Target, a bacterial polymerase beta nucleotidyltransferase domain-containing protein: METLDLEDRYKEFIINSILKIIPNVEIYVYGSRVKGTAVKYSDVDIALKSGEEIPFDTVLKLKAFFSDSTFPYMVDIIDLNSISENFKNRIQKDLFKIY

Starting nanobody, numbered sequentially along the chain: QVQLVESGGGLVQAGGSLRLSCAASGLTSSRYDMAWFRRAPGKEREFVAAIILSVDSTYYADSVKGRFTISRDHAKNTVSLQMNSLRPEDTAVYYCAAGKGVFSRHLIEDDFYDYWGQGTRVTVSA

Backbone model:
Amino acid sequence: METLDLEDRYKEFIINSILKIIPNVEIYVYGSRVKGTAVKYSDVDIALKSGEEIPFDTVLKLKAFFSDSTFPYMVDIIDLNSISENFKNRIQKDLFKIY
Amino acid sequence: QVQLVESGGGLVQAGGSLRLSCAASGLTSSRYDMAWFRRAPGKEREFVAAIILSVDSTYYADSVKGRFTISRDHAKNTVSLQMNSLRPEDTAVYYCAAGKGVFSRHLIEDDFYDYWGQGTRVTVSA
Repeated sequence: METLDLEDRYKEFIINSILKIIPNVEIYVYGSRVKGTAVKYSDVDIALKSGEEIPFDTVLKLKAFFSDSTFPYMVDIIDLNSISENFKNRIQKDLFKIY
Repeated sequence: QVQLVESGGGLVQAGGSLRLSCAASGLTSSRYDMAWFRRAPGKEREFVAAIILSVDSTYYADSVKGRFTISRDHAKNTVSLQMNSLRPEDTAVYYCAAGKGVFSRHLIEDDFYDYWGQGTRVTVSA
């Protein structure tokens, strides 16, 4: 059974915030919050999938938005079309689709 | 095809300096992250320093912060690692690595990088 260690209100905040900047994107969580190893204030690892590589300036804008927000966790964002094949293979089984 | 070639390794006494260079060819975008990793005998490869080429942001392992400086030469498409105040524990084979620039905390992890050089040996004698 897949589980996500993230409150629904925070999940919805992530989704809505990302969609304001990238309207057509699939959104996944991976890492500790999907693997059941998250601790208090663990980062939220987010992976994005679009039809093409997401412009780097757009990724920077997303990171800045979360850094400037009142969101309680640090957010890391990667583009599944822009990472190494080795890293993608490592996280593939842990991708939990939230949008 | 991306190719990375390291140079500048050698033997140096503790307290000395060396400058490593990584010549990159086949990189078609300024969106690459480039990094230096090192492997000491009998140990796992470890992160040393990284530069995000699109924004010139740099990152360092705690063990080298303040002593090593990563930089790039825009005209030559090279990345350098200036190593000052060298210690015997800096003895290792140093590897240049490159991957697509995604600006992630995972840039310190070696499987984040697709392309690797053959390495250049640095020996720091006591």

All structures and binding effects described here are computed predictions, not laboratory measurements.

## Variant 1

What does D114S do in the binder's CDR3?

Computed binding goes up. The aspartate lies against target S84 and hydrogen bonds to the backbone of E85, while serine only grazes target I83 and S84. Removing a negative charge near that glutamate may outweigh the lost bond. This variant becomes the parent sequence, the base for further edits.

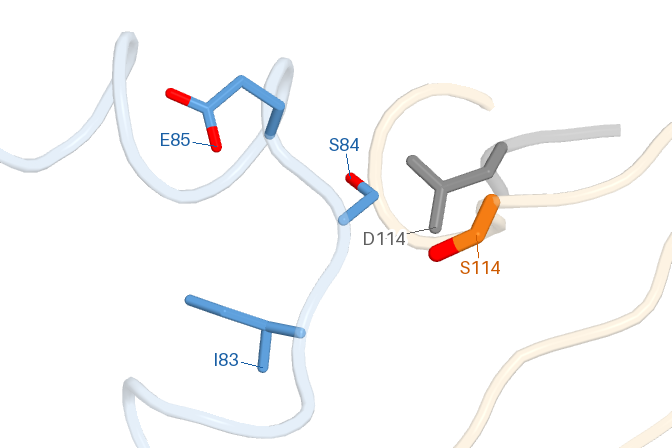
D114S, with the old side chain in gray, the new one in orange, and target I83, S84 and E85 in blue. In every panel, a dashed line is a polar contact in that particular model; the discussion ignores those that don't recur across predictions.

## Variant 2

How does R31L/E109W/F112Q, spanning CDR1 and CDR3, fare?

It ranks far lower and is dropped. In the parent sequence, R31 meets target F56 and D57, E109 forms a salt bridge with target R90, and F112 rests on target F87. The variant cannot be placed reliably, and any of these substitutions could be responsible.

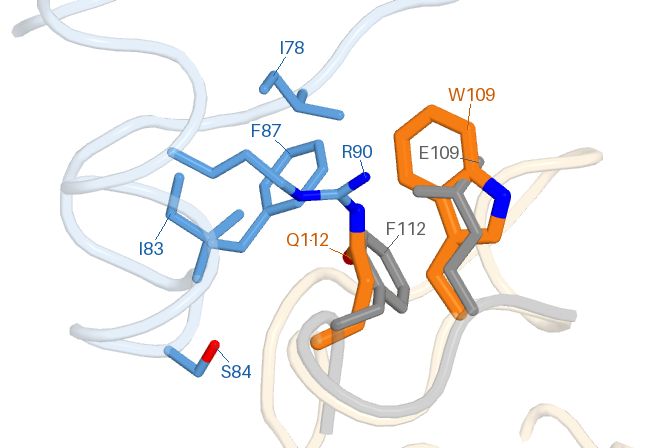
F112Q and E109W beside target I78, I83, S84, F87 and R90.

## Variant 3

Does V102M in CDR3 make a difference?

Computed binding holds about level, so valine stays. Valine contacts target F56, V59 and K63, whereas the longer methionine reaches V59, I78 and D79. Both keep a backbone hydrogen bond to target K63, and the exchange appears to be an even trade.

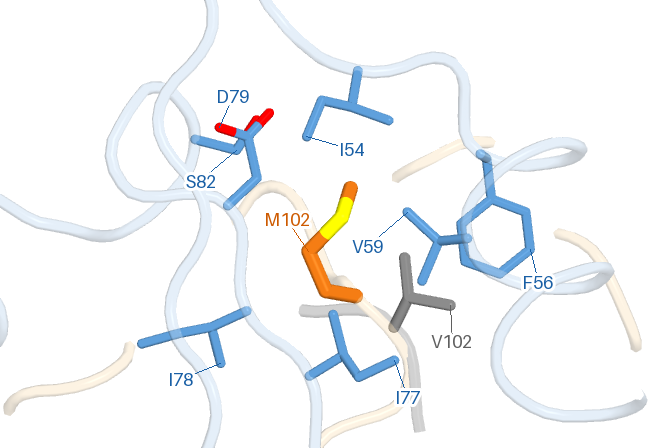
V102M among target residues including F56, V59, I78 and D79.

## Variant 4

What follows from R31G/K100R/S104R in CDR1 and CDR3?

This is a much poorer predicted binder and is set aside. The original R31 and K100 pair with target D57 and E53 respectively, and S104 hydrogen bonds to target D76. No dependable complex emerges for the variant, leaving each edit's share unresolved.

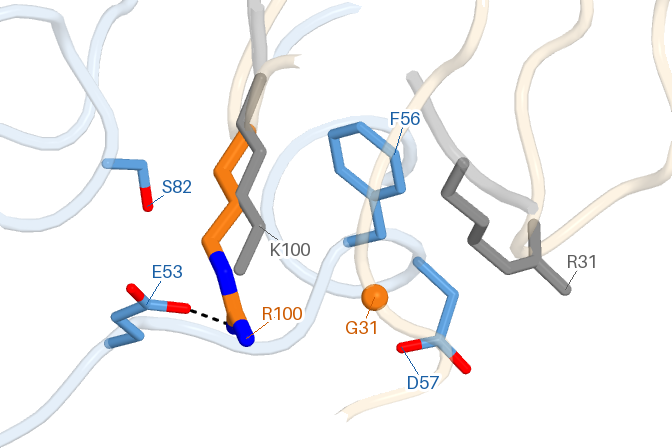
K100R and R31G with target E53, F56, D57 and S82.

## Variant 5

What about S104F alone in CDR3?

Computed binding falls sharply, and serine is retained. Phenylalanine has no hydroxyl to bond with target D76, and the binder's placement becomes uncertain. Together with the variant containing S104R, this suggests a need for a small polar side chain.

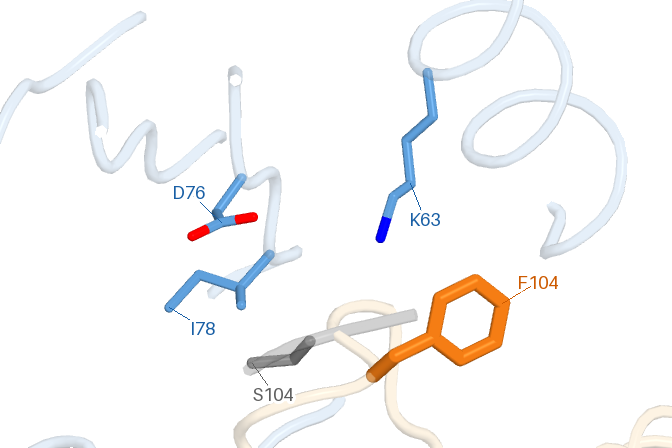
S104F near target K63, D76 and I78.

## Variant 6

How does V102L in CDR3 compare?

It ranks higher and becomes the parent sequence. Leucine gives up valine's contacts with target F56, V59 and K63 and finds no lasting partner, while binder F112 gains contact with target I78. The benefit may come indirectly, from the loop settling differently.

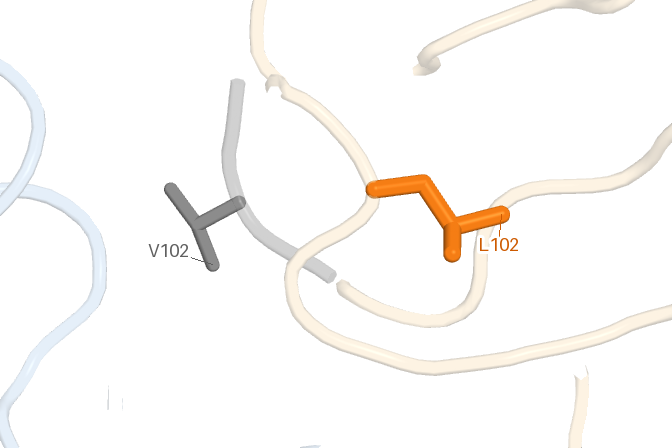
V102L, with the old binder overlaid on the new pose and no target residue close enough to draw.

## Variant 7

What happens with L53R in CDR2?

The edit is expected to reduce affinity and is not kept. Arginine reaches target F56, where leucine has no stable contact. However, binder F103 loses its backbone hydrogen bond to target K63, and binder R105 loses packing against target D43 and D76, perhaps costing more than the new contact supplies.

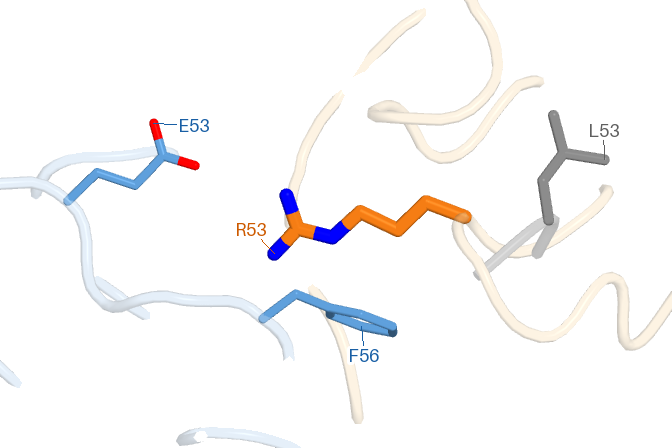
L53R beside target E53 and F56.

## Variant 8

Does the choice of positive side chain matter in R105K?

This CDR3 edit is predicted to boost binding and is carried forward. Lysine preserves the salt bridges to target D43 and D45 and the backbone hydrogen bond to D76. Packing against target D43 disappears, as does that between binder H106 and target Y30. The compact charged tip may suit this acidic patch, though the contacts show no clear gain.

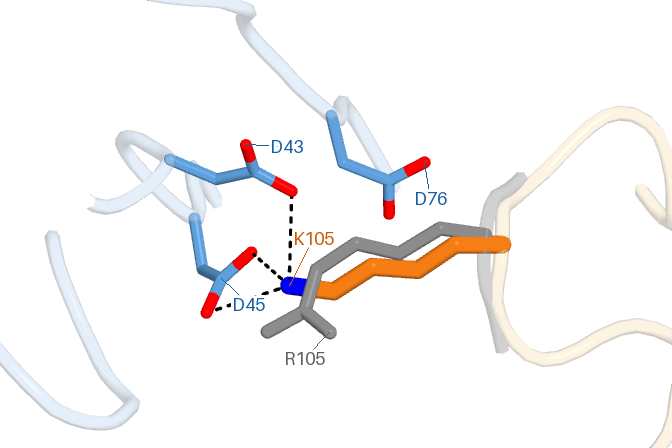
R105K with target D43, D45 and D76.

## Variant 9

What does the larger ring of F112W do in CDR3?

Computed binding goes down, so the parent sequence stands. Either ring sits on target I78, I83 and F87, and binder L102 now also touches target V59, I78 and D79. These contacts do not explain the decline.

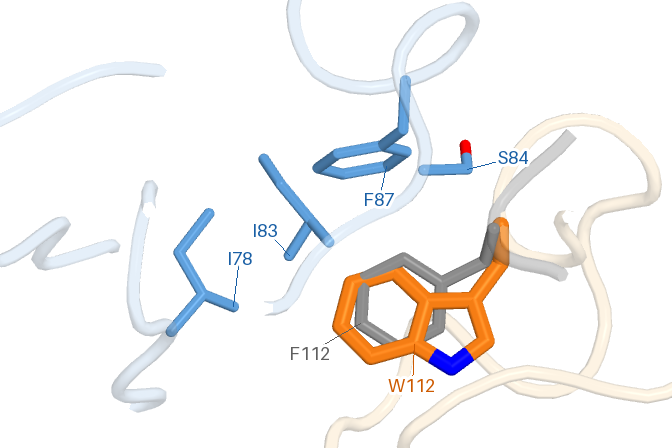
F112W against target I78, I83, S84 and F87.

## Variant 10

How does L53R fare now that the binder carries K105?

It ranks far lower and is discarded. Arginine again adds contact with target F56, while binder L102 picks up target V59, I78 and D79. Added contact evidently need not improve a prediction, and the size of the drop is unexplained.

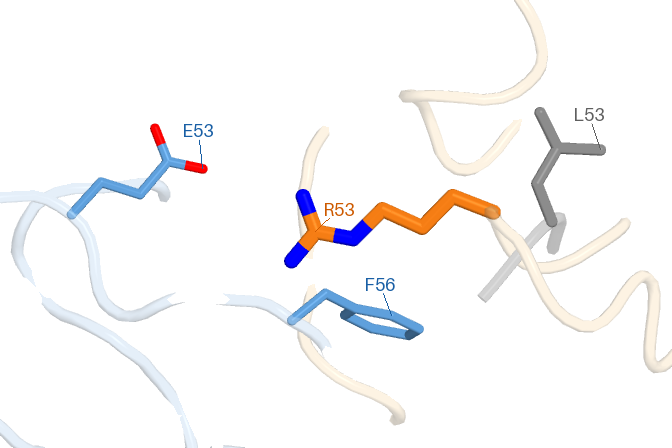
L53R near target E53 and F56.

## Variant 11

What comes of combining K100R/L102G/F112W in CDR3?

The result is a better predicted binder and the new parent sequence. R100 keeps the salt bridge to target E53, W112 keeps the hydrophobic contacts, and G102 brushes target F56. Binder R31 gains a hydrogen bond to the backbone of target I54, and binder I52 meets target F56. Since F112W alone ranks lower, glycine's flexibility may help accommodate it, but no edit can be credited separately.

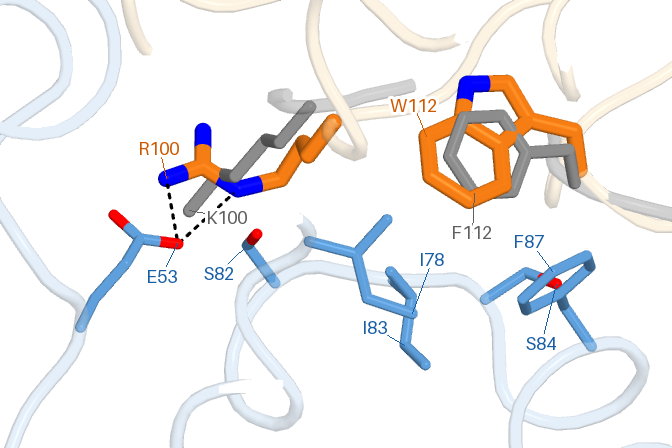
F112W and K100R with target residues including E53, I78, I83 and F87.

## Variant 12

What is the effect of G101Q in CDR3?

It is predicted to diminish binding greatly, and glycine stays. Glycine lightly touches target S82 and I83, whereas glutamine lies on target F56. The newly gained contacts of binder R31 and I52 vanish, suggesting that a side chain here disturbs the loop's fit.

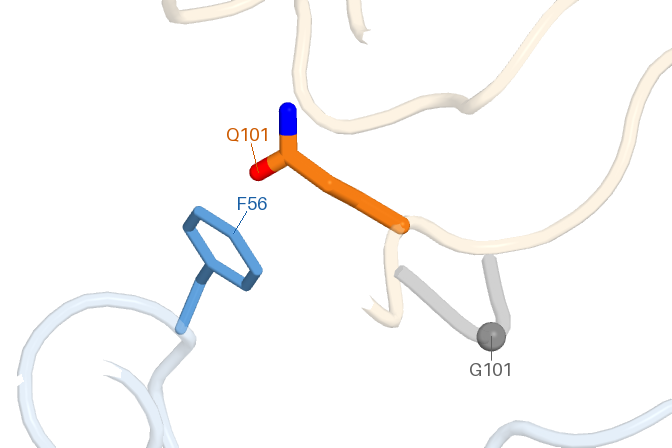
G101Q and target F56, with the old binder overlaid on the new pose.

## Variant 13

Where does S29V in CDR1 rank?

It ranks about the same and is not adopted. Neither side chain engages the target consistently. Binder R31 loses its contacts with target E53, I54 and F56, which suggests that they contribute little.

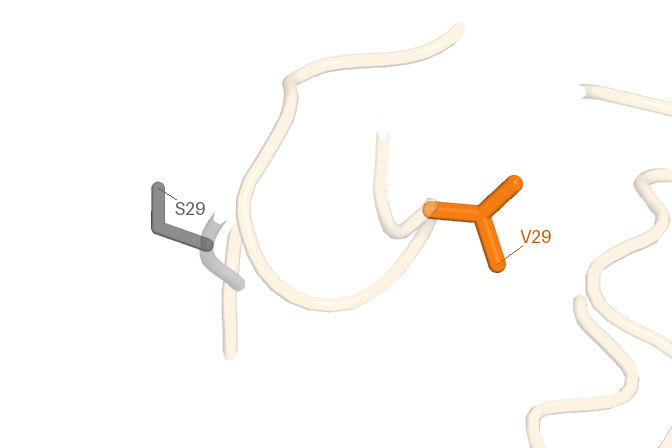
S29V, with the old binder overlaid on the new pose and no target residue within drawing range.

## Variant 14

How does H106M in CDR3 affect the prediction?

Computed binding drops, so histidine remains. Both residues lean on target F87, but methionine replaces the hydrogen bond to target Y30 with simple packing. That tyrosine seems to prefer a polar partner.

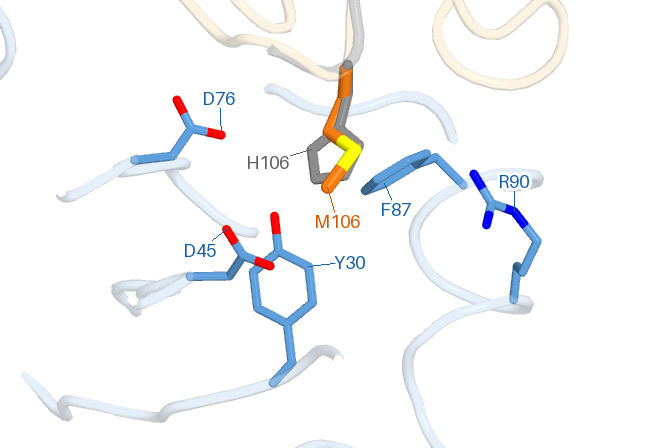
H106M among target Y30, D45, D76, F87 and R90.

## Variant 15

What does I52V/R100Y/Y113Q/S114Y do across CDR2 and CDR3?

It is expected to reduce affinity sharply and is left behind. In the parent sequence, I52 contacts target F56, R100 pairs with target E53, and Y113 and S114 skim target S84. Losing the charge pair is one plausible cause, but the edits come together and yield no trustworthy pose.

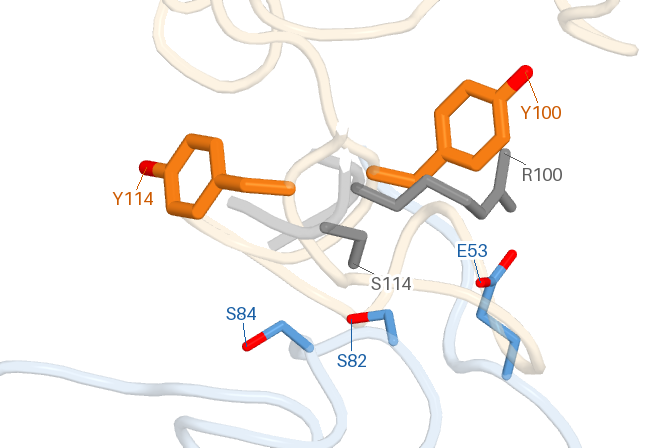
R100Y and S114Y near target E53, S82 and S84, with the variant overlaid on the earlier design's pose.

## Variant 16

How does L53R/S54G/V55L/F103I fare in the same loops?

It is expected to enhance affinity, and all its edits enter the parent sequence. R53 and I103 now rest on target F56, which G54 touches less than serine does. L55 firms up contact with target L60. I103 keeps the backbone hydrogen bond to target K63, while binder R31 loses its contacts. Because L53R alone ranks lower, its companions may make room for it or offset its cost.

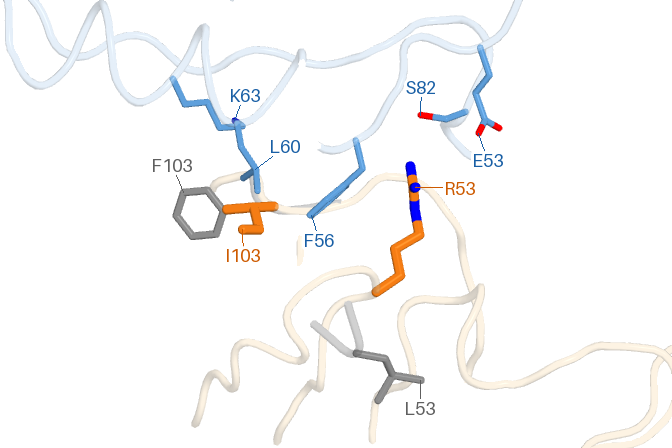
F103I and L53R with target E53, F56, L60, K63 and S82.

## Variant 17

What results from R53Q/G102L/D111E in CDR2 and CDR3?

Computed binding goes down steeply, and the edits are dropped. Q53 still meets target F56, and L102 gains contacts with target V59, K63 and I77 through D79. E111 retains the salt bridge to target R90 but loses aspartate's packing and backbone bond with target F87. Binder I52, L55 and R100 also lose contacts with target F56, L60 and S82 respectively, so the interface may be shifting unfavorably.

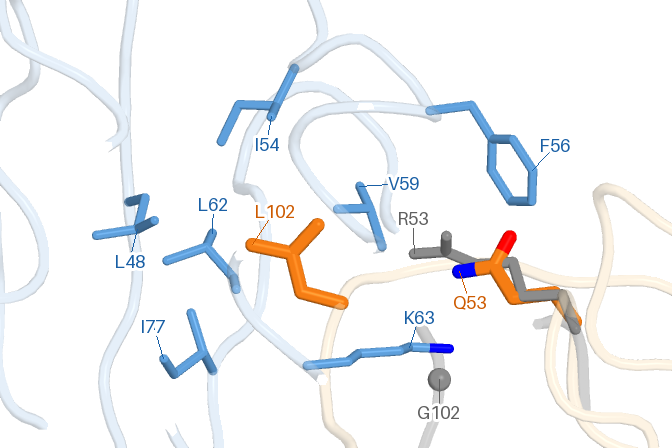
G102L and R53Q near target residues including F56, V59, K63 and I77, with the old binder overlaid on the new pose.

## Variant 18

What happens with G101A/G102L/K105Q in CDR3?

The variant is a far poorer predicted binder and is not kept. Neutral glutamine cannot reproduce lysine's salt bridges to target D43 and D45, and replacing both lightly contacting glycines may stiffen the loop. No reliable pose is available to separate these explanations.

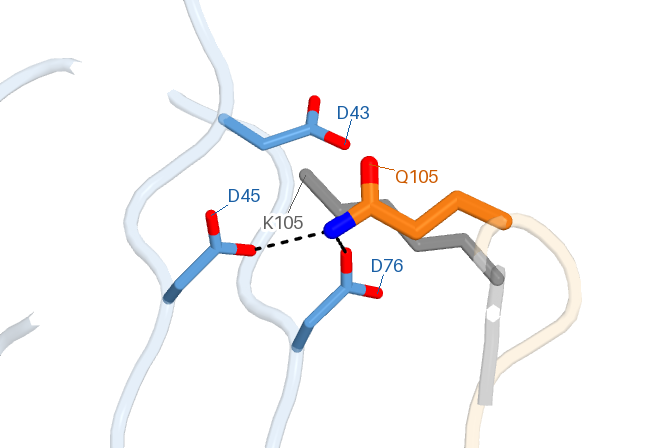
K105Q beside target D43, D45 and D76.

## What the predictions favor

The best design is variant 16, which ranks far above the start and carries L53R/S54G/V55L/K100R/V102G/F103I/R105K/F112W/D114S.

Final sequence: QVQLVESGGGLVQAGGSLRLSCAASGLTSSRYDMAWFRRAPGKEREFVAAIIRGLDSTYYADSVKGRFTISRDHAKNTVSLQMNSLRPEDTAVYYCAAGRGGISKHLIEDDWYSYWGQGTRVTVSA

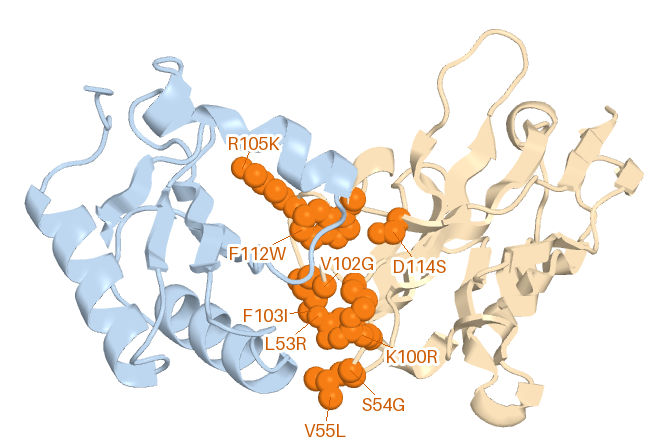
The final complex, with the target in pale blue, the binder in pale orange and side chains that differ from the start as orange spheres.

The predictions favor an interface carried mainly by CDR3, with charges matched to the target. Lysine at binder position 105 faces target D43 and D45, a positive residue at 100 faces target E53, and binder E109 and D111 face target R90. Small, polar S104 and hydrogen-bonding H106 on the binder suit target D76 and Y30 respectively.

Hydrophobic contacts complete the modelled fit. An aromatic residue at binder position 112 covers target I78, I83 and F87, while binder I52, R53, L55 and I103 cover target F56 and L60. Binder R53 and W112 are favored only alongside their accompanying edits.

On the binder, the predictions favor keeping glycine at 101 and serine rather than aspartate at 114. They argue against bulk at 104, methionine at 106, and combinations that remove the charges at 100, 105 or 109.